Engineer: How does a small protein grip an exposed strand edge and a neighboring helix, where greasy side chains lie among charged ones? The target is acylphosphatase from Candidatus Altiarchaeales archaeon HGW-Altiarchaeales-1, and the binder is a 76-residue minibinder.

Target: MYKIKIKGIVQGVGFRPFIYRECVKRNLNGYVKNTGEGVEVVIDDDIENFTEILKGEIPPLARIESYEIFDLNETDKFNGFKILESSEGKGISFVPADAL

Starting binder: MSAAARRRRRARIARALLEIMEIMRRQPGYEPDHIGFDLEEYTDASGRTYMQAKLYAVPLTPEEEAEVRARIEALQ

Co-folded model of the target and the binder:
């Protein structure tokens, strides 16, 4: 399972519908949602299958300025691919090691 | 997780990052010759380890970009 955070001009430019359509076409499972900083994508599949989407026709007004990959090492599975509201989704987050 | 499984997981991430570097460089009207790279590994309170790899558009020298590529390629 991977969490991907994308920042730049990716809100209000058709980026989430683009990700949704391409993930459904490829039978990827997970979600996409807006965040305060950009767009969050979670997939329970190979990262290469997501990267192939970005080689396609990205919405012409969109611009990727930052791309983060979190390897979550989760075994949970999603059922289908969804567009979520900003307050929805799993709280799968990056936690600093000093929390021990 | 076995050492072999960790290497395969890292190699997948490294390939993805190299492909994203090329995608970011090809964006229309986007002129930086270079991509910045940060890599961190964290362990959460449950003992679960995460790898965070970040690419971002910044002006780098050709030498700095070569170092970034080498760091990504070494993730295996």
């Amino acid at each position: 399972m991977y969490k991907i955070k994308i920042k730049g001009i990716v809100q209000g430019v058709g980026f989430r519908p683009f990700i949704y359509r391409e993930c459904v076409k490829r039978n990827l499972n997970g979600y996409v949602k807006n965040t305060g900083e950009g767009v969050e994508v979670v997939i329970d599949d190979d990262i290469e299958n997501f990267t192939e989407i970005l080689k396609g026709e990205i919405p012409p007004l969109a611009r990727i300025e930052s791309y983060e990959i979190f390897d979550l090492n989760e075994t949970d599975k999603f059922n289908g691919f969804k567009i979520l509201e900003s307050s929805e989704g799993k709280g799968i987050s990056f936690v600093p090691a000093d929390a021990l | 997780m076995s050492a072999a499984a960790r290497r395969r997981r890292r190699a997948r991430i490294a390939r993805a990052l190299l492909e994203i570097m090329e995608i970011m460089r090809r964006q229309p009207g986007y002129e930086p010759d270079h991509i910045g790279f940060d890599l961190e590994e964290y362990t959460d309170a449950s003992g679960r380890t995460y790898m965070q790899a970040k690419l971002y558009a910044v002006p780098l020298t050709p030498e700095e970009e070569a170092e970034v590529r080498a760091r990504i390629e070494a993730l295996q």

Analyst: The starting design lays its first helix against the target's helix and sheet, and pairs its second strand with the target's edge strand. Every structure and effect on binding here comes from prediction, so each is a plausible guess rather than a measurement.

Engineer: What does A16K do in the binder's first helix?

Analyst: It ranks worse than the starting design, our incumbent. A16 rests against the target's I47, and with lysine the complex has no reliable predicted arrangement. A long, charged side chain probably fits poorly in this close, nonpolar contact.

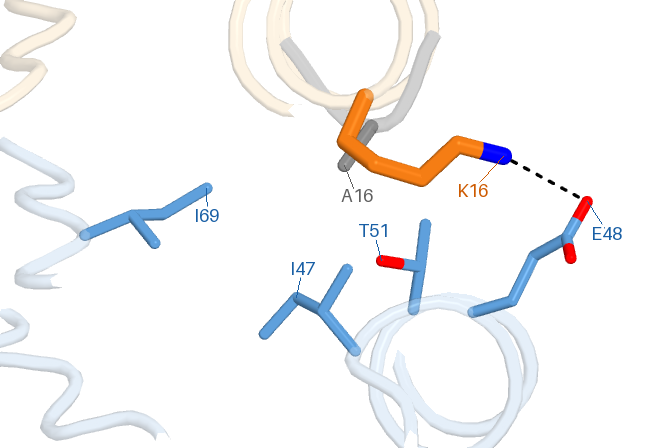
A16K near target I47, E48, T51 and I69, with the old side chain gray, the new one orange and target residues blue. Each close-up shows one of several predicted models, with close polar atoms joined by dashes; only those that persist from model to model count as bonds in the text.

Engineer: And R15I, next door?

Analyst: It scores below the incumbent. R15 has no consistent contact with the target, yet isoleucine leaves the docking uncertain. The contacts don't explain this, though isoleucine's branching may suit the helix less well.

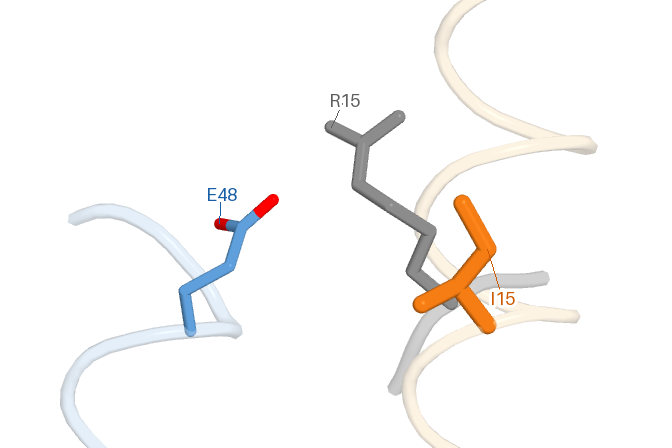
R15I, shown with target E48.

Engineer: What about Q27E, in the loop after that helix?

Analyst: The change is predicted to be deleterious. Q27 lies against target R63 and I64 and hydrogen-bonds to the I64 backbone, while the variant has no dependable placement. Glutamate lacks the amide's hydrogen-bond donor, which may matter more than gaining a charge opposite to R63.

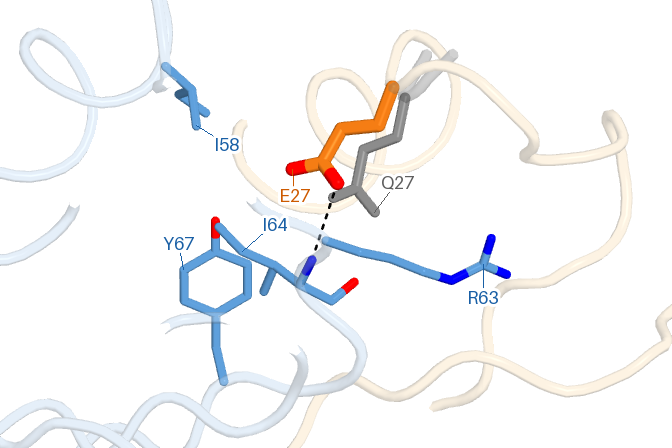
Q27E with target I58, R63, I64 and Y67.

Engineer: How does G29W fare in the same loop?

Analyst: It gives a poorer predicted binder. G29 only grazes target R63, and tryptophan leaves the binding mode unresolved. The loop may need glycine's flexibility or lack room for the rings.

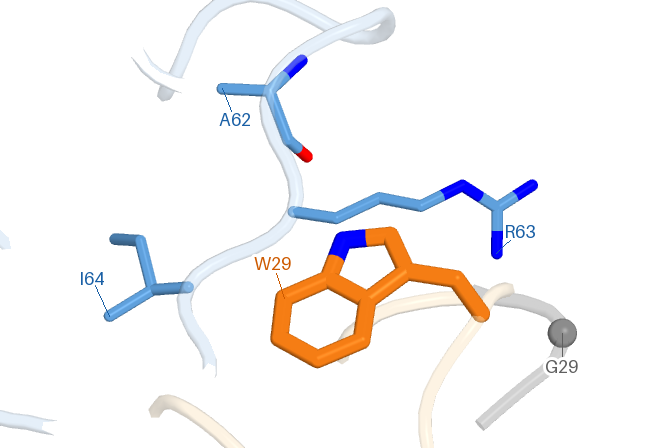
G29W beside target A62, R63 and I64.

Engineer: What happens with L55G, on the binder's second strand?

Analyst: It ranks worse. L55 makes a backbone hydrogen bond with target Y67. Glycine could in principle do the same, but no convincing complex emerges, perhaps because it loosens the strand.

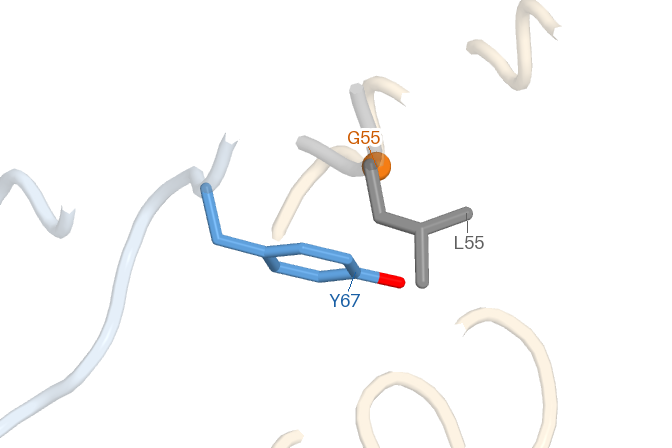
L55G opposite target Y67.

Engineer: And its neighbor, with K54L?

Analyst: That is predicted to be neutral, so the incumbent stays. K54 leans on target E68 and sits near the like-charged K7. Leucine keeps the E68 contact and removes the charge pairing, which suggests that any repulsion costs little or that its relief is offset.

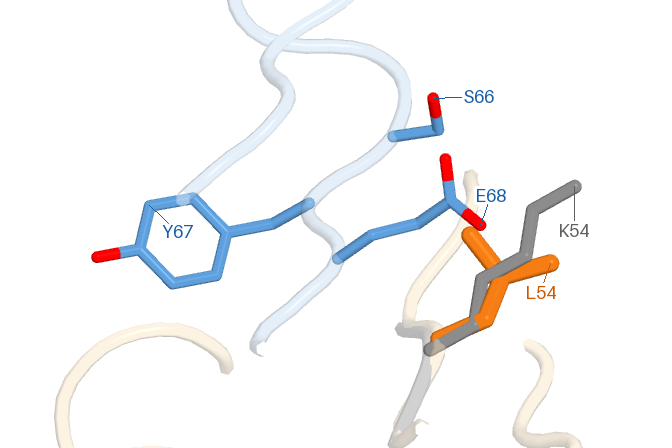
K54L across from target S66, Y67 and E68.

Engineer: Back in the helix, what does M24R do?

Analyst: It scores below the incumbent. M24 nestles against target I64 and E65, whereas the arginine variant cannot be placed with confidence. Despite the nearby acid, this spot seems to prefer an uncharged, greasy side chain.

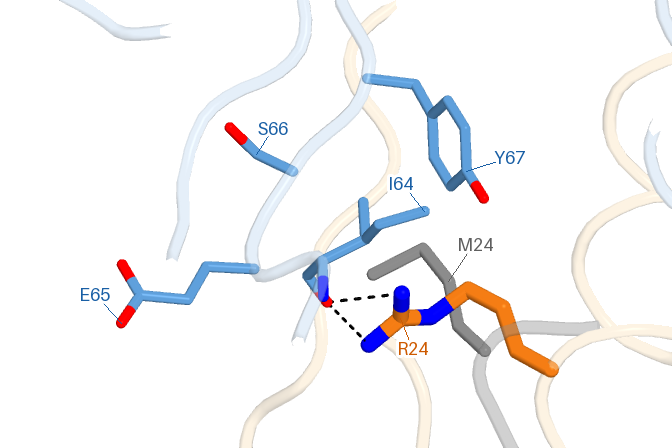
M24R with target I64, E65, S66 and Y67.

Engineer: What about R9Y, earlier in that helix?

Analyst: The result is a poorer predicted binder. R9 lies against target D71 and forms a salt bridge with it. Tyrosine cannot replace that charge pair, which may be why the docking becomes doubtful.

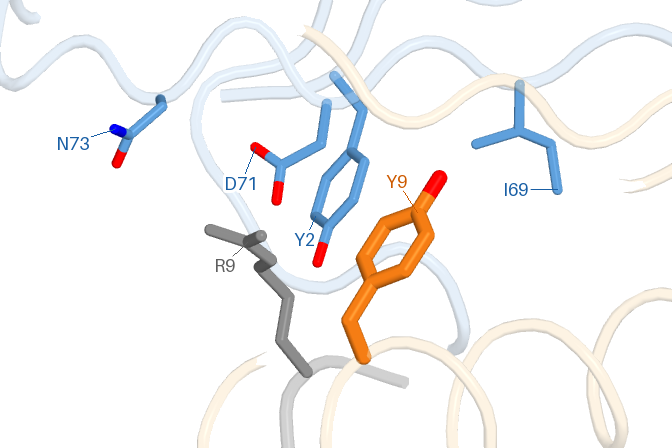
R9Y near target Y2, I69, D71 and N73.

Engineer: How does M51R do on the second strand?

Analyst: It ranks about level with the incumbent and is not kept. The binder shifts, and position 51 trades its backbone hydrogen bond with target D71 for a salt bridge with D98. Binder Y50 gains contact with target P96, while Y42 loses target F94 and R48 loses its salt bridge with target E74. The gains and losses may cancel.

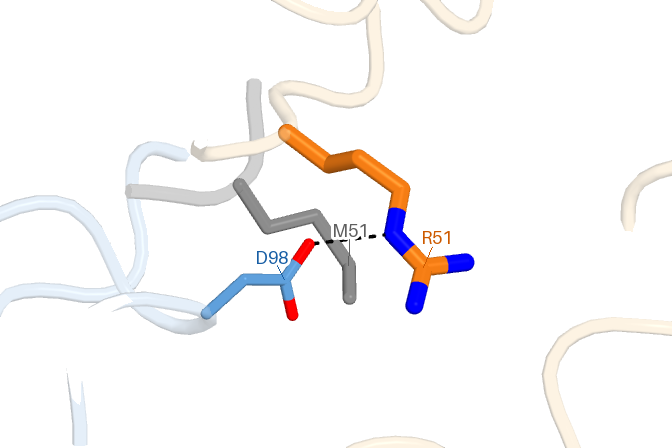
M51R with target D98.

Engineer: And A57E, at the far end of that strand?

Analyst: It scores far above the incumbent and takes its place. A57 offers only a backbone hydrogen bond with target E65. Glutamate keeps that bond, packs against E65 and adds a salt bridge with target R63. The new charge pair plausibly anchors the strand's end, outweighing both the like charge of E65 and the lost contact between binder Y42 and target F94.

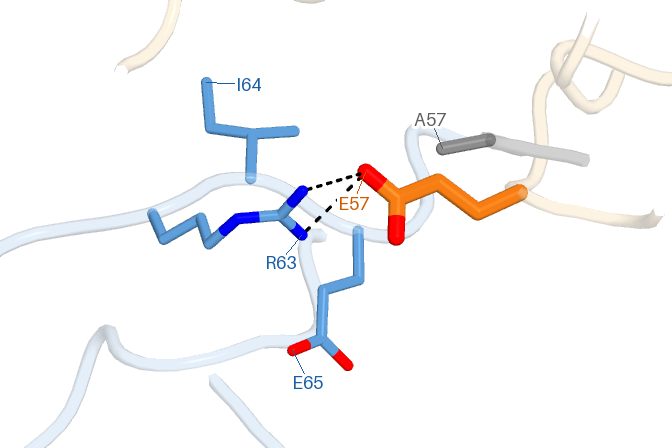
A57E with target R63, I64 and E65.

Engineer: With E57 in place, what does I20Y do in the helix?

Analyst: It is predicted to be strongly deleterious. I20 fits among target T51, L54 and Y67, and with tyrosine no trustworthy arrangement is found. A larger ring with a polar tip probably overfills this mostly nonpolar hollow.

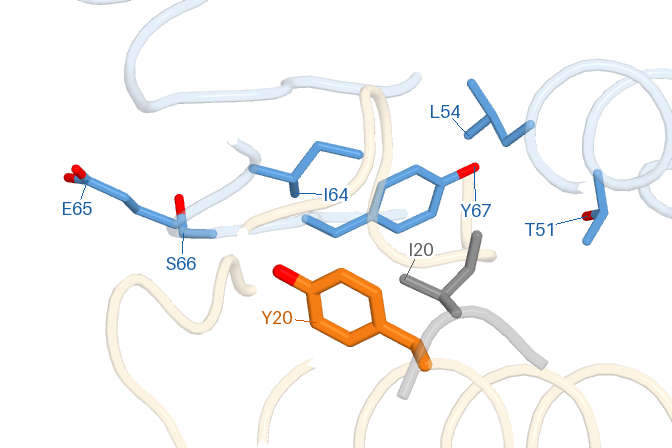
I20Y laid onto the earlier design's pose, with target T51, L54, I64 and Y67.

Engineer: What about E57Y on the strand?

Analyst: It ranks far worse. Tyrosine still touches target E65, but both the backbone bond to it and the R63 salt bridge disappear. A hydrogen bond gained between the backbone of binder P28 and R63 does not compensate. With alanine and tyrosine both well behind glutamate, charge appears to matter more here than bulk.

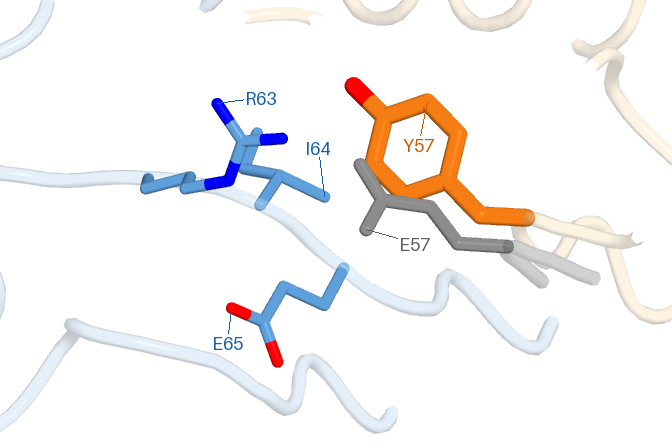
E57Y with target R63, I64 and E65.

Engineer: And Q52E, on the same strand?

Analyst: That scores below the incumbent. Q52 hydrogen-bonds to target E68 and lies against E68 and F70. Glutamate preserves the packing but loses the bond and sets two acids side by side, the likely cost.

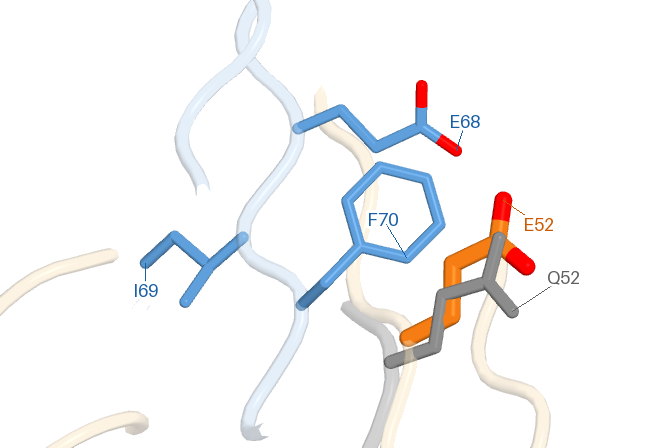
Q52E facing target E68, I69 and F70.

Engineer: What follows from A53P?

Analyst: A far poorer predicted binder. A53 pairs with target I69 through a backbone hydrogen bond, and proline leaves the complex ill defined. Lacking an amide hydrogen and restricting the backbone, proline probably disrupts the strand pairing.

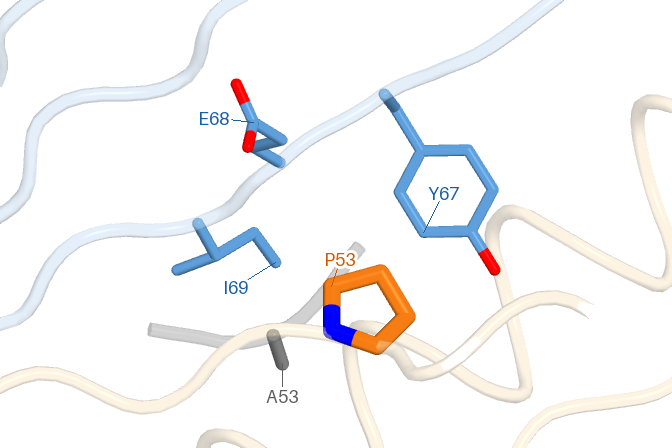
A53P opposite target Y67, E68 and I69.

Engineer: How does M51R fare now that the incumbent carries E57?

Analyst: Here it ranks worse. Arginine keeps the backbone bond with target D71 but makes no bridge to D98. Binder R9 gains contact with target Y2 and a hydrogen bond to the L72 backbone, so the contacts don't account for the decline. The same change can fare differently in a different background.

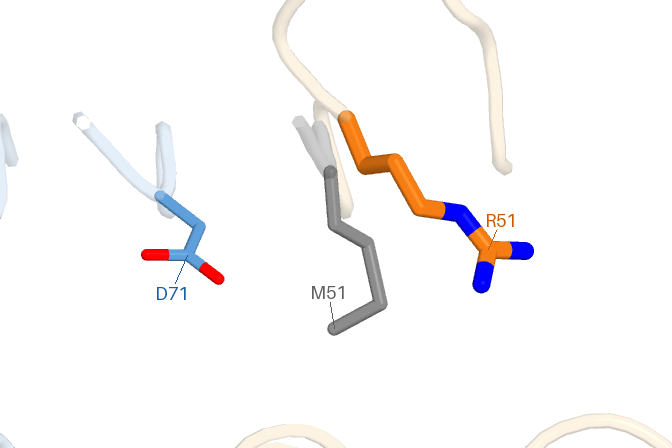
M51R with target D71.

Engineer: And Y56H, further along the strand?

Analyst: It is predicted to be strongly deleterious. Y56 only brushes target E65 and S66. Histidine packs against S66, and the backbone of binder P28 gains a hydrogen bond with target R63. None of that explains the drop, though tyrosine may be supporting the binder's own sheet.

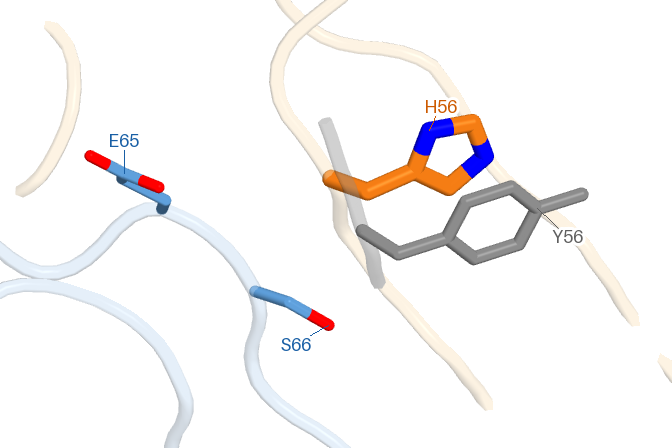
Y56H near target E65 and S66.

Engineer: What does Y50F do near the strand's start?

Analyst: It gives a better predicted binder and becomes the incumbent. Y50 lies against target L72 and N73 and hydrogen-bonds to N73, whereas phenylalanine, lacking the hydroxyl, only skims D71 and L72. That bond is apparently dispensable, but the contacts leave the gain unexplained.

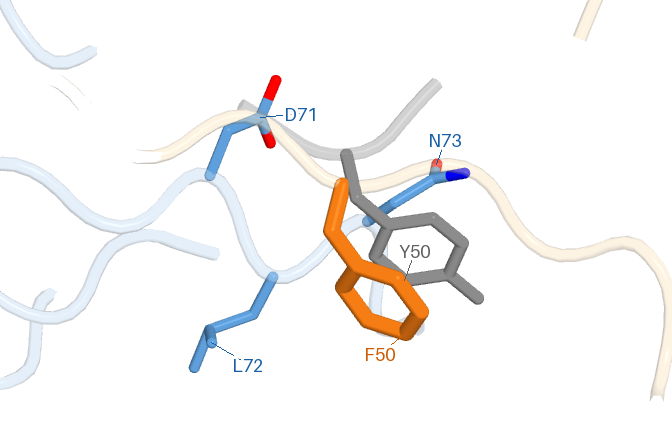
Y50F with target D71, L72 and N73.

Engineer: And M51V beside it?

Analyst: It scores far below the incumbent. The backbone bond with target D71 survives, and binder M24 gains contact with target E65, so the contacts offer no clear cause. Valine usually suits strands, but neither it nor arginine improves on methionine here.

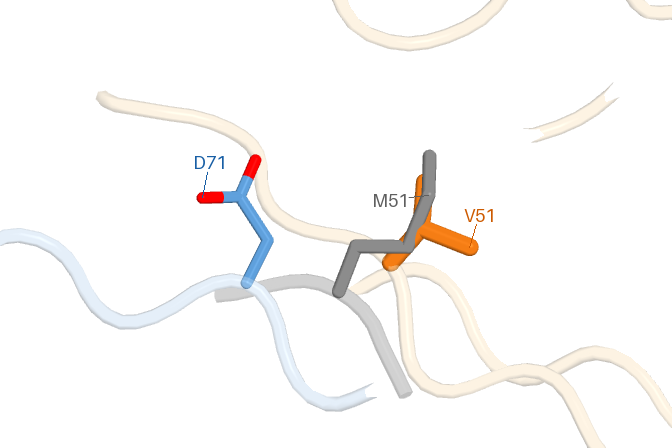
M51V opposite target D71.

Engineer: Which design is best overall?

Analyst: The one carrying A57E and Y50F. It ranks far better than the start, and its interface is predicted with confidence.

Final binder: MSAAARRRRRARIARALLEIMEIMRRQPGYEPDHIGFDLEEYTDASGRTFMQAKLYEVPLTPEEEAEVRARIEALQ

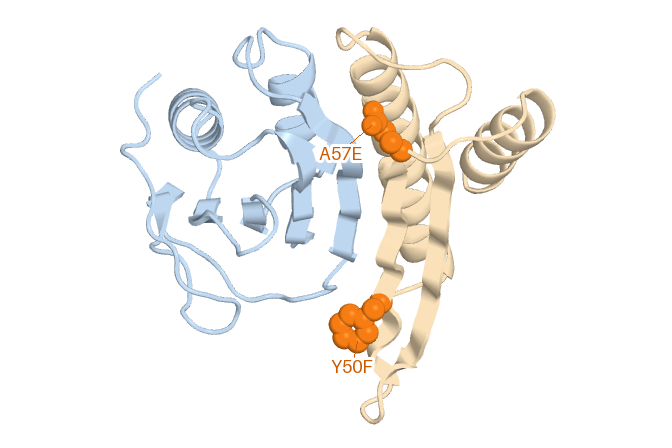
The whole final complex, with the target pale blue, the binder pale orange and side chains that differ from the start as orange spheres.

Engineer: So what does this target want from a binder?

Analyst: The predictions favor an unbroken strand, with binder positions 51, 53, 55 and 57 pairing through the backbone with target D71, I69, Y67 and E65. Along it, they favor glutamate at 57 to meet target R63, a neutral amide at 52 to meet target E68, and phenylalanine over tyrosine at 50. M51 and Y56 are best retained, for unclear reasons, while 54 tolerates lysine or leucine.

On the helix, they favor small A16 against target I47, aliphatic I20 among target T51, L54 and Y67, and uncharged M24 against target I64. Around these, binder R9 pairs with target D71, and Q27 bonds to the target's I64 backbone. The modelled salt bridges from binder R12 to target D46 and E48, and from binder E19 to target K55, remain untested.

They disfavor proline at 53 or glycine at 55 in the pairing strand, long charged or bulky side chains in the helix's snug contacts, acids at 27 or 52, and replacing R15 with isoleucine or G29 with tryptophan.